# Fitting a minibinder to tRNA 2-thiouridine synthesizing protein A

The surface in question spans two helical stretches and the nearby loops of tRNA 2-thiouridine synthesizing protein A, from Pseudomonadota. Its partner is a helical minibinder of 85 residues. All structures here are computed, and the effects on binding are estimates that no experiment has tested.

Target sequence: MDATQQTLDARGLNCPLPILRTRKSLGAMDAGETLQVLATDPGSVKDMESFCAQTGNELVSSGQEDGQFVFLIRKA

Starting binder: SRAERRRIAREMAEVLREIKELSKREKDLEKLKRKALRRFRRILRGKGRELERMMENLSENSKLVKSIDDFLDFLEAFIARVKRQ

Modelled complex:
């Protein structure tokens, strides 16, 4: 069954705004749905890893291209 | 140092607990912000350029936070970043 994908554009935001926005978006989603997060703060990589580990949400993928970071998170 | 980062994070976590308790009877978001940010700034003062820059960013970004629950989450996320650094 396909999970719904939603996108959060957090490019240009610095700590801790990408995490705050990610938490809010996931809070409005159902379990199994996926959220794509776009970010430019390099600290977001480890922040997102820690956030997902602490909250139980799955960090499905984490990628970087042209100074931009793309995360795919599955709501637990 | 890592030990200093853990100590700083513990001090900031204590502040967060106090702000959470205060928020049960104080519903003025701007008063809660001023109290929390003043205490965080005192803790981070003189702890290095990186932490002082992070504190300035925190103060600026707090202006975008519009509810007490979001503000508490905002502070928690910041503490996590400080502890990891």
């Amino acid at each position: 069954m396909d999970a719904t994908q939603q996108t959060l554009d957090a490019r240009g935001l610095n700590c801790p705004l990408p995490i705050l926005r990610t938490r809010k978006s996931l809070g409005a989603m159902d379990a199994g749905e996926t959220l794509q997060v776009l970010a430019t703060d390099p600290g977001s990589v480890k922040d997102m890893e820690s956030f997902c580990a602490q909250t139980g949400n799955e960090l499905v993928s984490s990628g970087q291209e042209d100074g931009q970071f793309v995360f795919l998170i599955r709501k637990a | 140092s890592r030990a200093e980062r853990r100590r700083i994070a513990r001090e900031m976590a204590e502040v967060l607990r106090e702000i959470k308790e205060l928020s049960k009877r104080e519903k003025d978001l701007e008063k809660l912000k001023r109290k929390a940010l003043r205490r965080f700034r005192r803790i981070l003062r003189g702890k290095g350029r990186e932490l002082e820059r992070m504190m300035e960013n925190l103060s600026e970004n707090s202006k975008l936070v519009k509810s007490i629950d979001d503000f508490l989450d905002f502070l928690e996320a910041f503490i996590a970043r400080v502890k990891r650094q």

Each variant carries replacements in the binder and is compared with the incumbent, the best design so far. The first incumbent is the starting binder, which cannot be placed on the target with confidence.

## Helix 4 and positions further along the chain

Problem: If you tried D73->A/F74->L in the binder, what predicted outcome would you anticipate?

Solution: A decline. Helix 4 gives up a negative charge and an aromatic ring. Neither design docks convincingly, so no particular contact can be blamed.

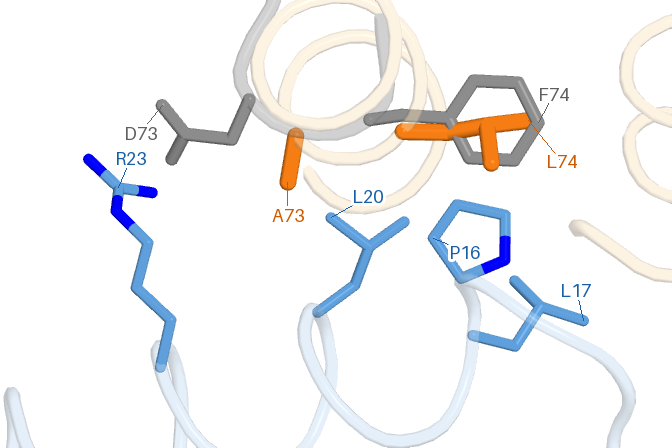
Binder replacements D73->A/F74->L near target P16, L17, L20 and R23, with old side chains gray, new ones orange and target residues blue. The close-ups each come from a single predicted structure, whose polar contacts are dashed; the text counts only contacts that most of the models share.

Problem: How does N61->I/D73->Y/R81->E affect modelled recognition of the target?

Solution: Recognition suffers. Helices 3 and 4 take on greasier side chains, and the charge at 81 is reversed. The placement remains uncertain, leaving the cause open.

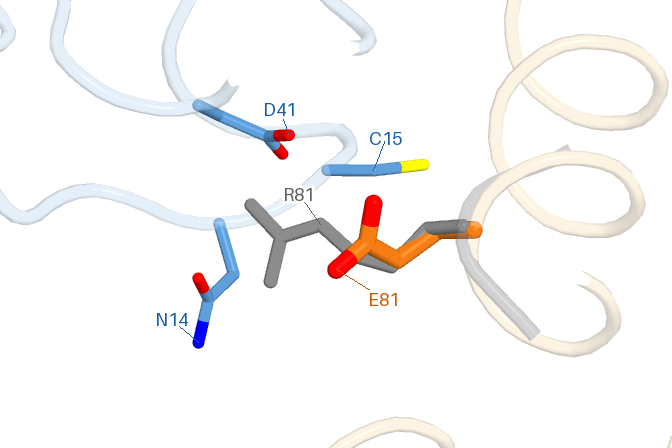
Binder R81->E with target N14, C15 and D41, the two designs superimposed.

Problem: Could R42->E/G48->S/A77->G give the binder a tighter predicted hold?

Solution: No, a looser one. The variant reverses a charge in helix 2, alters a loop and puts glycine in helix 4. Glycine tends to weaken helices, but there is no reliable complex in which to check its role.

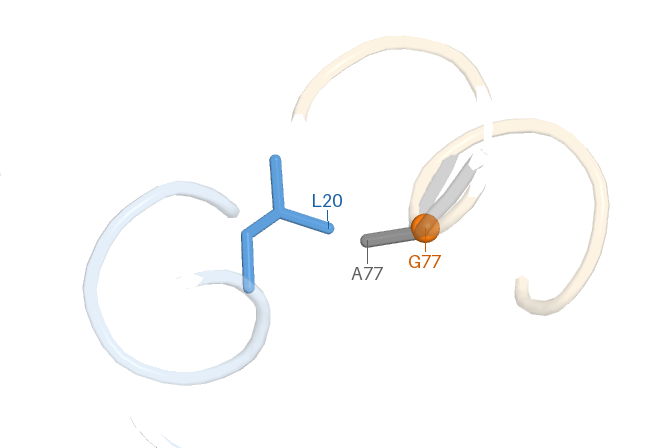
Binder A77->G with target L20, the two designs superimposed.

Problem: What would you expect E50->R to do to computed binding?

Solution: It declines. This charge reversal in helix 3 leaves the binder unsettled on the target, with no contacts to explain the drop.

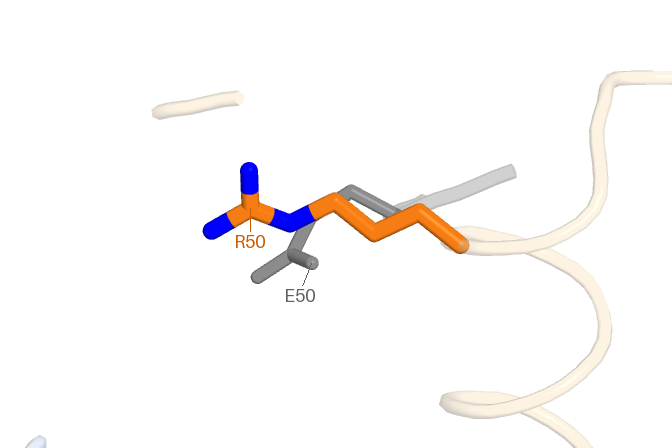
Binder E50->R, with no target residue near enough to draw.

Problem: Can you work out the effect of R84->E on predicted recognition?

Solution: Recognition suffers. The end of helix 4 trades a positive side chain for a negative one, and the docking is still too doubtful to say why that matters.

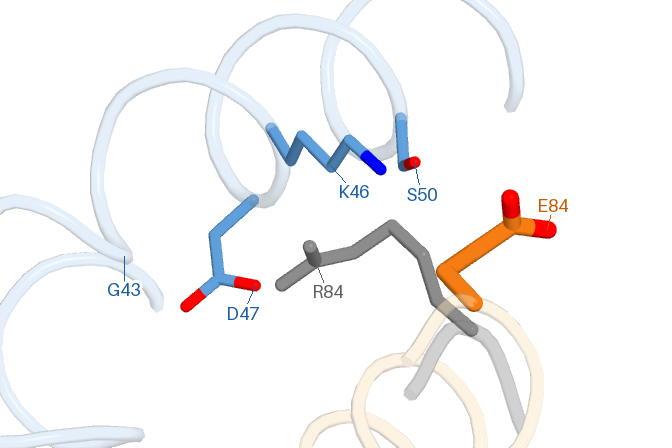
Binder R84->E with target G43, K46, D47 and S50.

## Along helix 3

Problem: Could N61->S tighten the modelled hold?

Solution: Yes, greatly. The binder now has a well-defined position, with its S61 resting against target L17. Serine is shorter than asparagine and may let helix 3 sit closer. In this arrangement, binder A77 touches target P16 and I19, while binder R81 forms salt bridges with target D41 and D47. This variant becomes the incumbent.

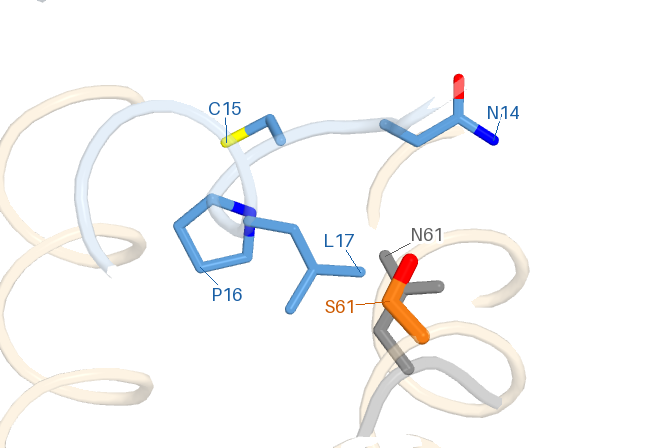
Binder N61->S with target N14, C15, P16 and L17.

Problem: If you tried E50->R on this incumbent, what prediction would you anticipate?

Solution: Essentially no change. Neither glutamate nor arginine makes lasting contact with the target, which probably explains the indifference. The incumbent stays.

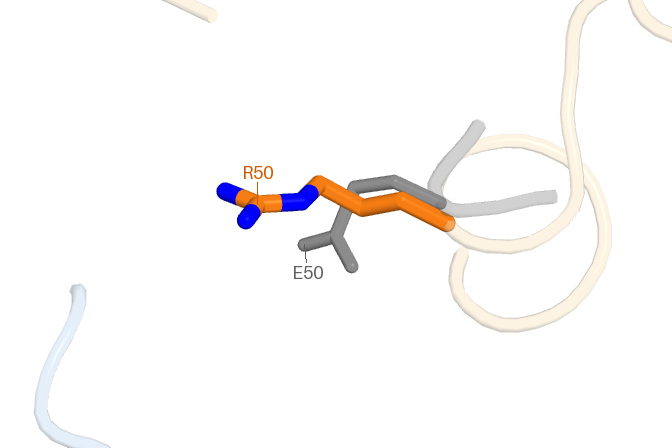
Binder E50->R, with no target residue within drawing range.

Problem: What does S61->A/R81->M do to computed recognition?

Solution: Recognition suffers badly, and the binder loses its defined position. Alanine removes the hydroxyl from the residue beside target L17. Methionine is long but uncharged, so it cannot reproduce arginine's salt bridges to target D41 and D47. Either loss could contribute.

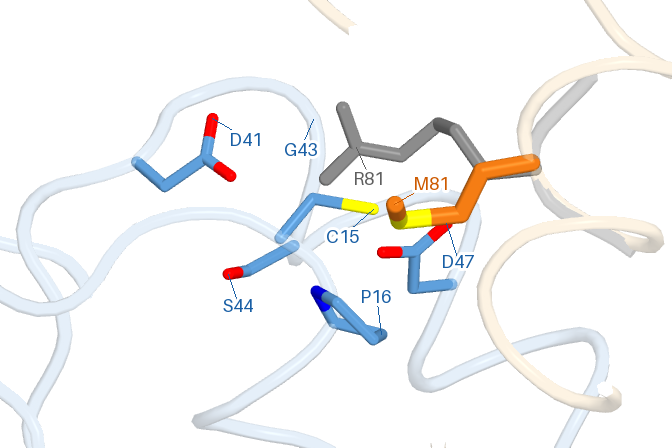
Binder R81->M with target C15, P16, D41, G43, S44 and D47, the two designs superimposed.

## The face formed by helices 3 and 4

Problem: Could R45->K/A77->L give a tighter predicted hold?

Solution: Yes, a much tighter one. Leucine in helix 4 keeps alanine's contacts with target P16 and I19 and also reaches L20. Fuller coverage of this hydrophobic patch is the likely reason, since loop position 45 makes no steady contact as either residue, although the replacements are not tested separately. Binder R84 stops packing against target S50. Both replacements pass into the new incumbent.

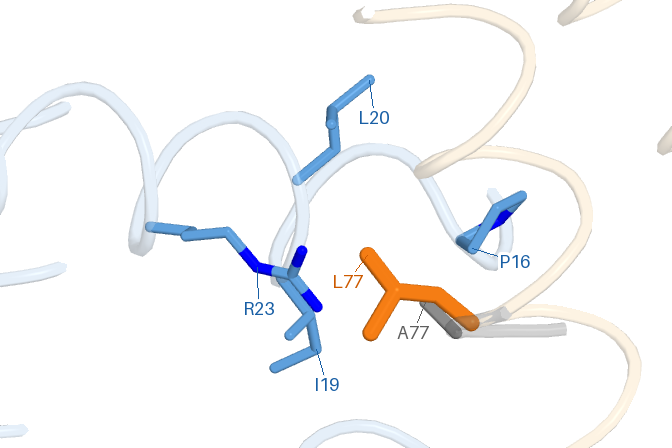
Binder A77->L with target P16, I19, L20 and R23.

Problem: What modelled outcome would you anticipate from L58->V/E76->P/R81->Q?

Solution: A steep decline. Valine only grazes target P16, where leucine packs against it. Glutamine keeps target C15 but loses G43 and both salt bridges. Position 76 has no stable target contact, yet proline there may distort helix 4. Binder N57 also leaves target N14, and binder F78 leaves P16.

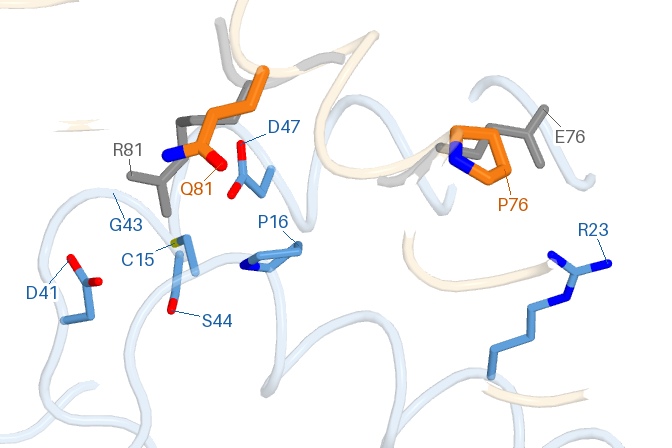
Binder E76->P/R81->Q with target C15, P16, R23, D41, G43, S44 and D47.

Problem: How is recognition predicted to respond to N57->R/R81->F/R84->Q?

Solution: It suffers greatly, and no dependable docking remains. In the incumbent, binder N57 lies against target N14, and both arginines pair with target D47. Phenylalanine and glutamine cannot offset that acid's charge, a plausible cause, though the longer side chain at 57 may also interfere.

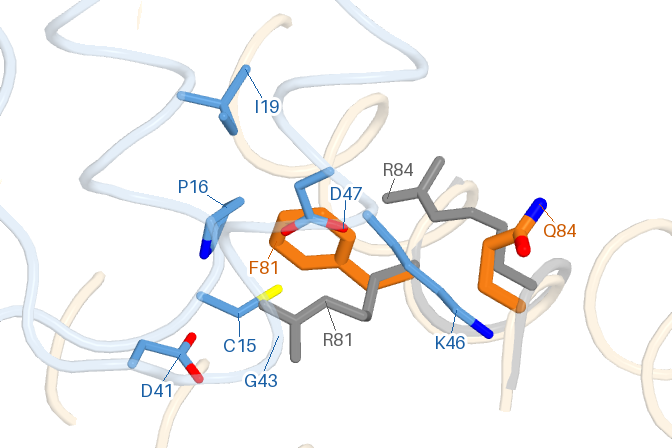
Binder R81->F/R84->Q with target C15, P16, I19, D41, G43, K46 and D47, the two designs superimposed.

Problem: Could S61->N/L64->E/L77->G strengthen the computed hold?

Solution: No, it is far looser, and the placement becomes uncertain. Binder S61 and L64 both touch target L17 in the incumbent. The variant restores the original asparagine, brings an acid to that greasy spot and removes the side chain covering target P16, I19 and L20. All three replacements may hurt.

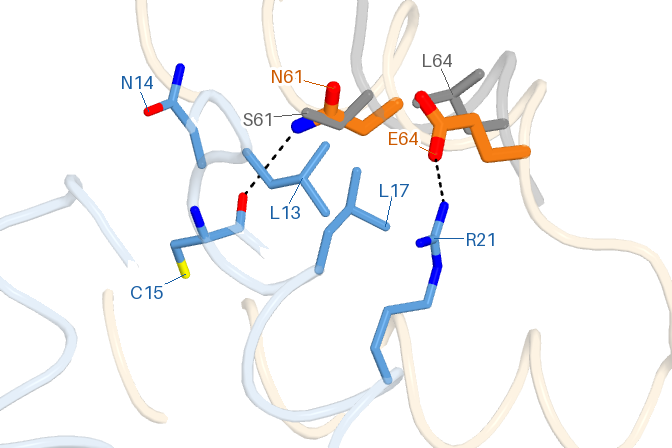
Binder S61->N/L64->E with target L13, N14, C15, L17 and R21.

## The middle and margins of the interface

Problem: If you tried G48->S/E50->R/L64->R, what predicted outcome would you anticipate?

Solution: An improvement. Arginine at 64 in helix 3 keeps leucine's contact with target L17 and adds L13, despite lying near the similarly charged target R21. Its long carbon stem may supply useful packing. Positions 48 and 50 make no sustained target contact, so 64 is the likeliest contributor, though it is not isolated. All three replacements join the incumbent.

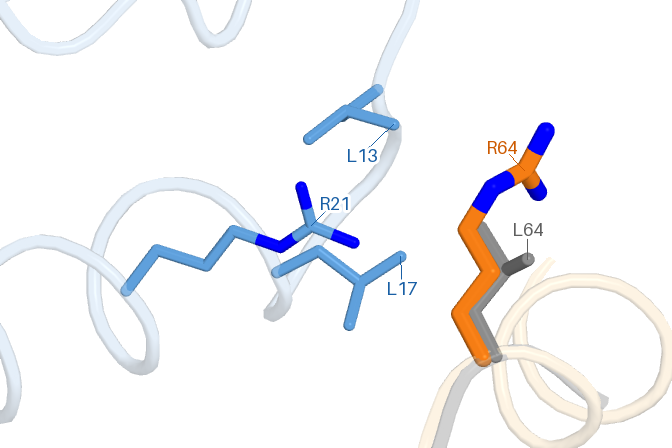
Binder L64->R with target L13, L17 and R21.

Problem: What effect does D73->H/L77->V have on modelled recognition?

Solution: Recognition suffers sharply. Histidine touches target L20 and R23 but gives up aspartate's salt bridge to R23, and the shorter valine no longer reaches L20. Binder D69 and D70 pair with target R23 instead, and D70 meets L20, apparently without making up the loss. Binder R64 also loses target L13, binder D70 its packing on target K24, and binder R84 its hydrogen bond to target S50.

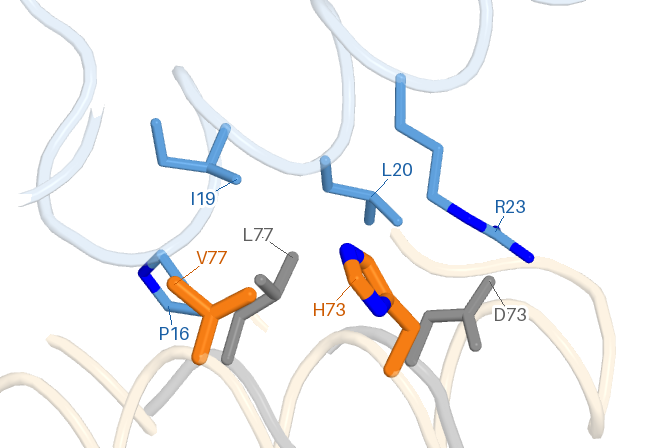
Binder D73->H/L77->V with target P16, I19, L20 and R23.

## Around target C15 and P16

Problem: Could N57->W/R81->K give a tighter predicted hold?

Solution: No, a much looser one. The binder shifts, and tryptophan meets target C15 where asparagine meets N14. Lysine keeps the positive charge but loses both salt bridges, merely brushing target S50 and Q54. Binder S61 and V65 now touch target P16, and binder R64 hydrogen bonds to the target C15 backbone, while earlier contacts of binder L58, S61 and R64 disappear. Tryptophan's bulk, the loss of arginine's broad charged tip, or both could drive the shift.

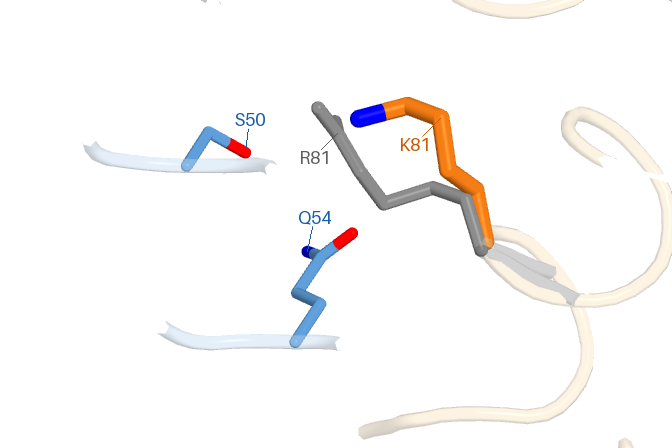
Binder R81->K with target S50 and Q54, the two designs superimposed.

Problem: What would you expect from L58->Y for computed binding?

Solution: A large decline. Tyrosine still packs against target P16, but binder N57 loses target N14, and binder F74 loses target L17 and L20. Binder S61 gains a hydrogen bond to the target C15 backbone, and binder D73 packs against target R23. The bigger ring seems to disturb neighbouring contacts worth more than these additions.

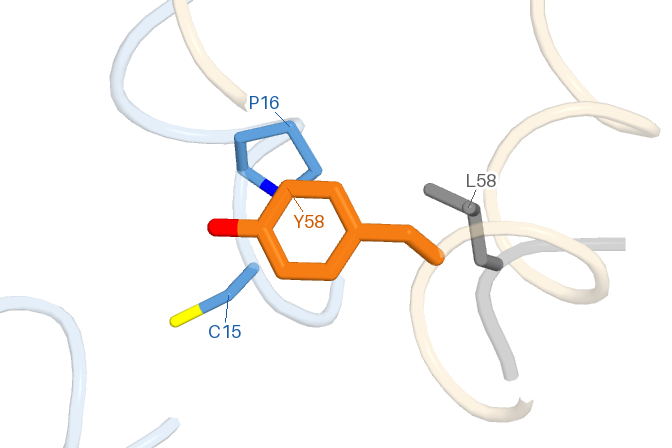
Binder L58->Y with target C15 and P16.

Problem: How does D70->H/L77->Q/R81->E affect predicted recognition?

Solution: Recognition suffers heavily, leaving no trustworthy placement. Histidine replaces the acid paired with target K24, glutamine brings a polar group to the hydrophobic patch, and glutamate puts negative charge where arginine meets target D41 and D47. Each is a plausible mismatch, and their shares cannot be separated.

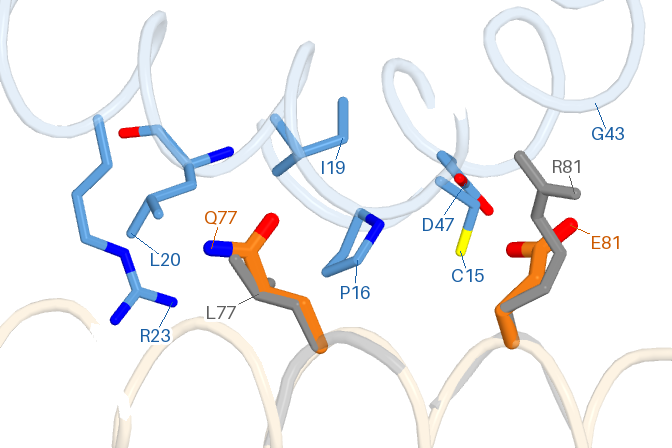
Binder L77->Q/R81->E with target C15, P16, I19, L20, R23, G43 and D47, the two designs superimposed.

Problem: Could R64->V/L77->N tighten the modelled hold?

Solution: No, it loosens greatly, and the docking turns unreliable. Valine probably lacks arginine's reach across target L13 and L17, while asparagine offers a polar amide to target P16, I19 and L20. Either could weaken the packing.

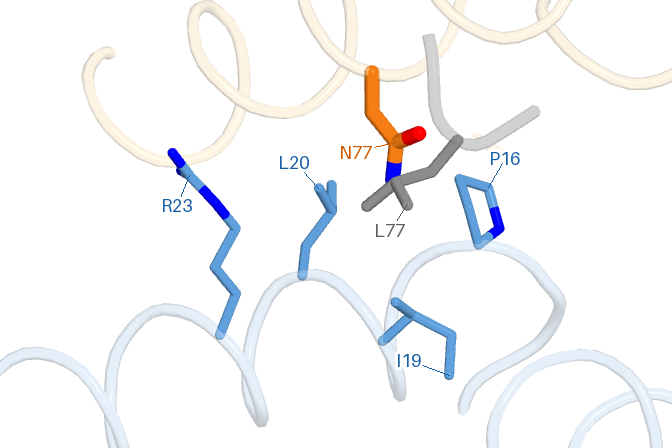
Binder L77->N with target P16, I19, L20 and R23.

## The whole interface

The best design carries R45->K/G48->S/E50->R/N61->S/L64->R/A77->L. It is predicted to bind far better than the start, and its interface is modelled with confidence.

Final binder: SRAERRRIAREMAEVLREIKELSKREKDLEKLKRKALRRFRRILKGKSRRLERMMENLSESSKRVKSIDDFLDFLELFIARVKRQ

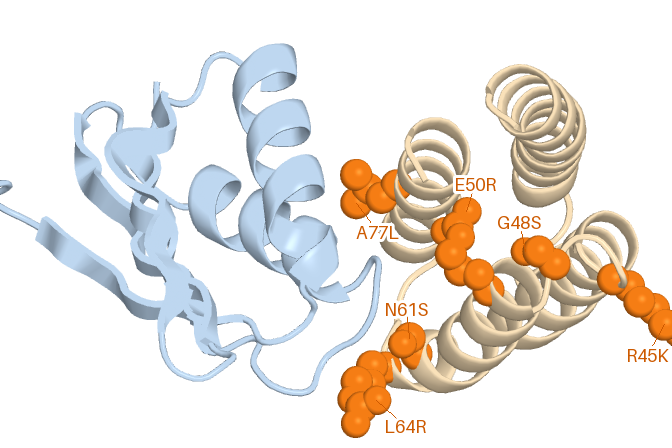
The final complex, with the target pale blue, the binder pale orange and side chains that differ from the start as orange spheres.

The predictions favor nonpolar coverage of target P16, L17, I19 and L20, supplied by binder L58, F74, L77 and F78. Leucine suits 77, where variants with smaller or polar residues fare worse, always alongside other replacements. Leucine also suits 58, where tyrosine alone is costly. In helix 3, the models favor a small serine at 61 against target L17 and a long side chain at 64 spanning target L13 and L17, with binder N57 resting on target N14.

Around this core, the predictions favor complementary charges: binder D70 and D73 opposite target K24 and R23, binder R81 between target D41 and D47, and binder R84 beside target D47 and S50. Every variant that replaces R81 does worse, even with lysine, although none changes it alone. The models therefore argue against removing these charge pairs, crowding helix 3 with large rings, or putting polar groups on the hydrophobic patch.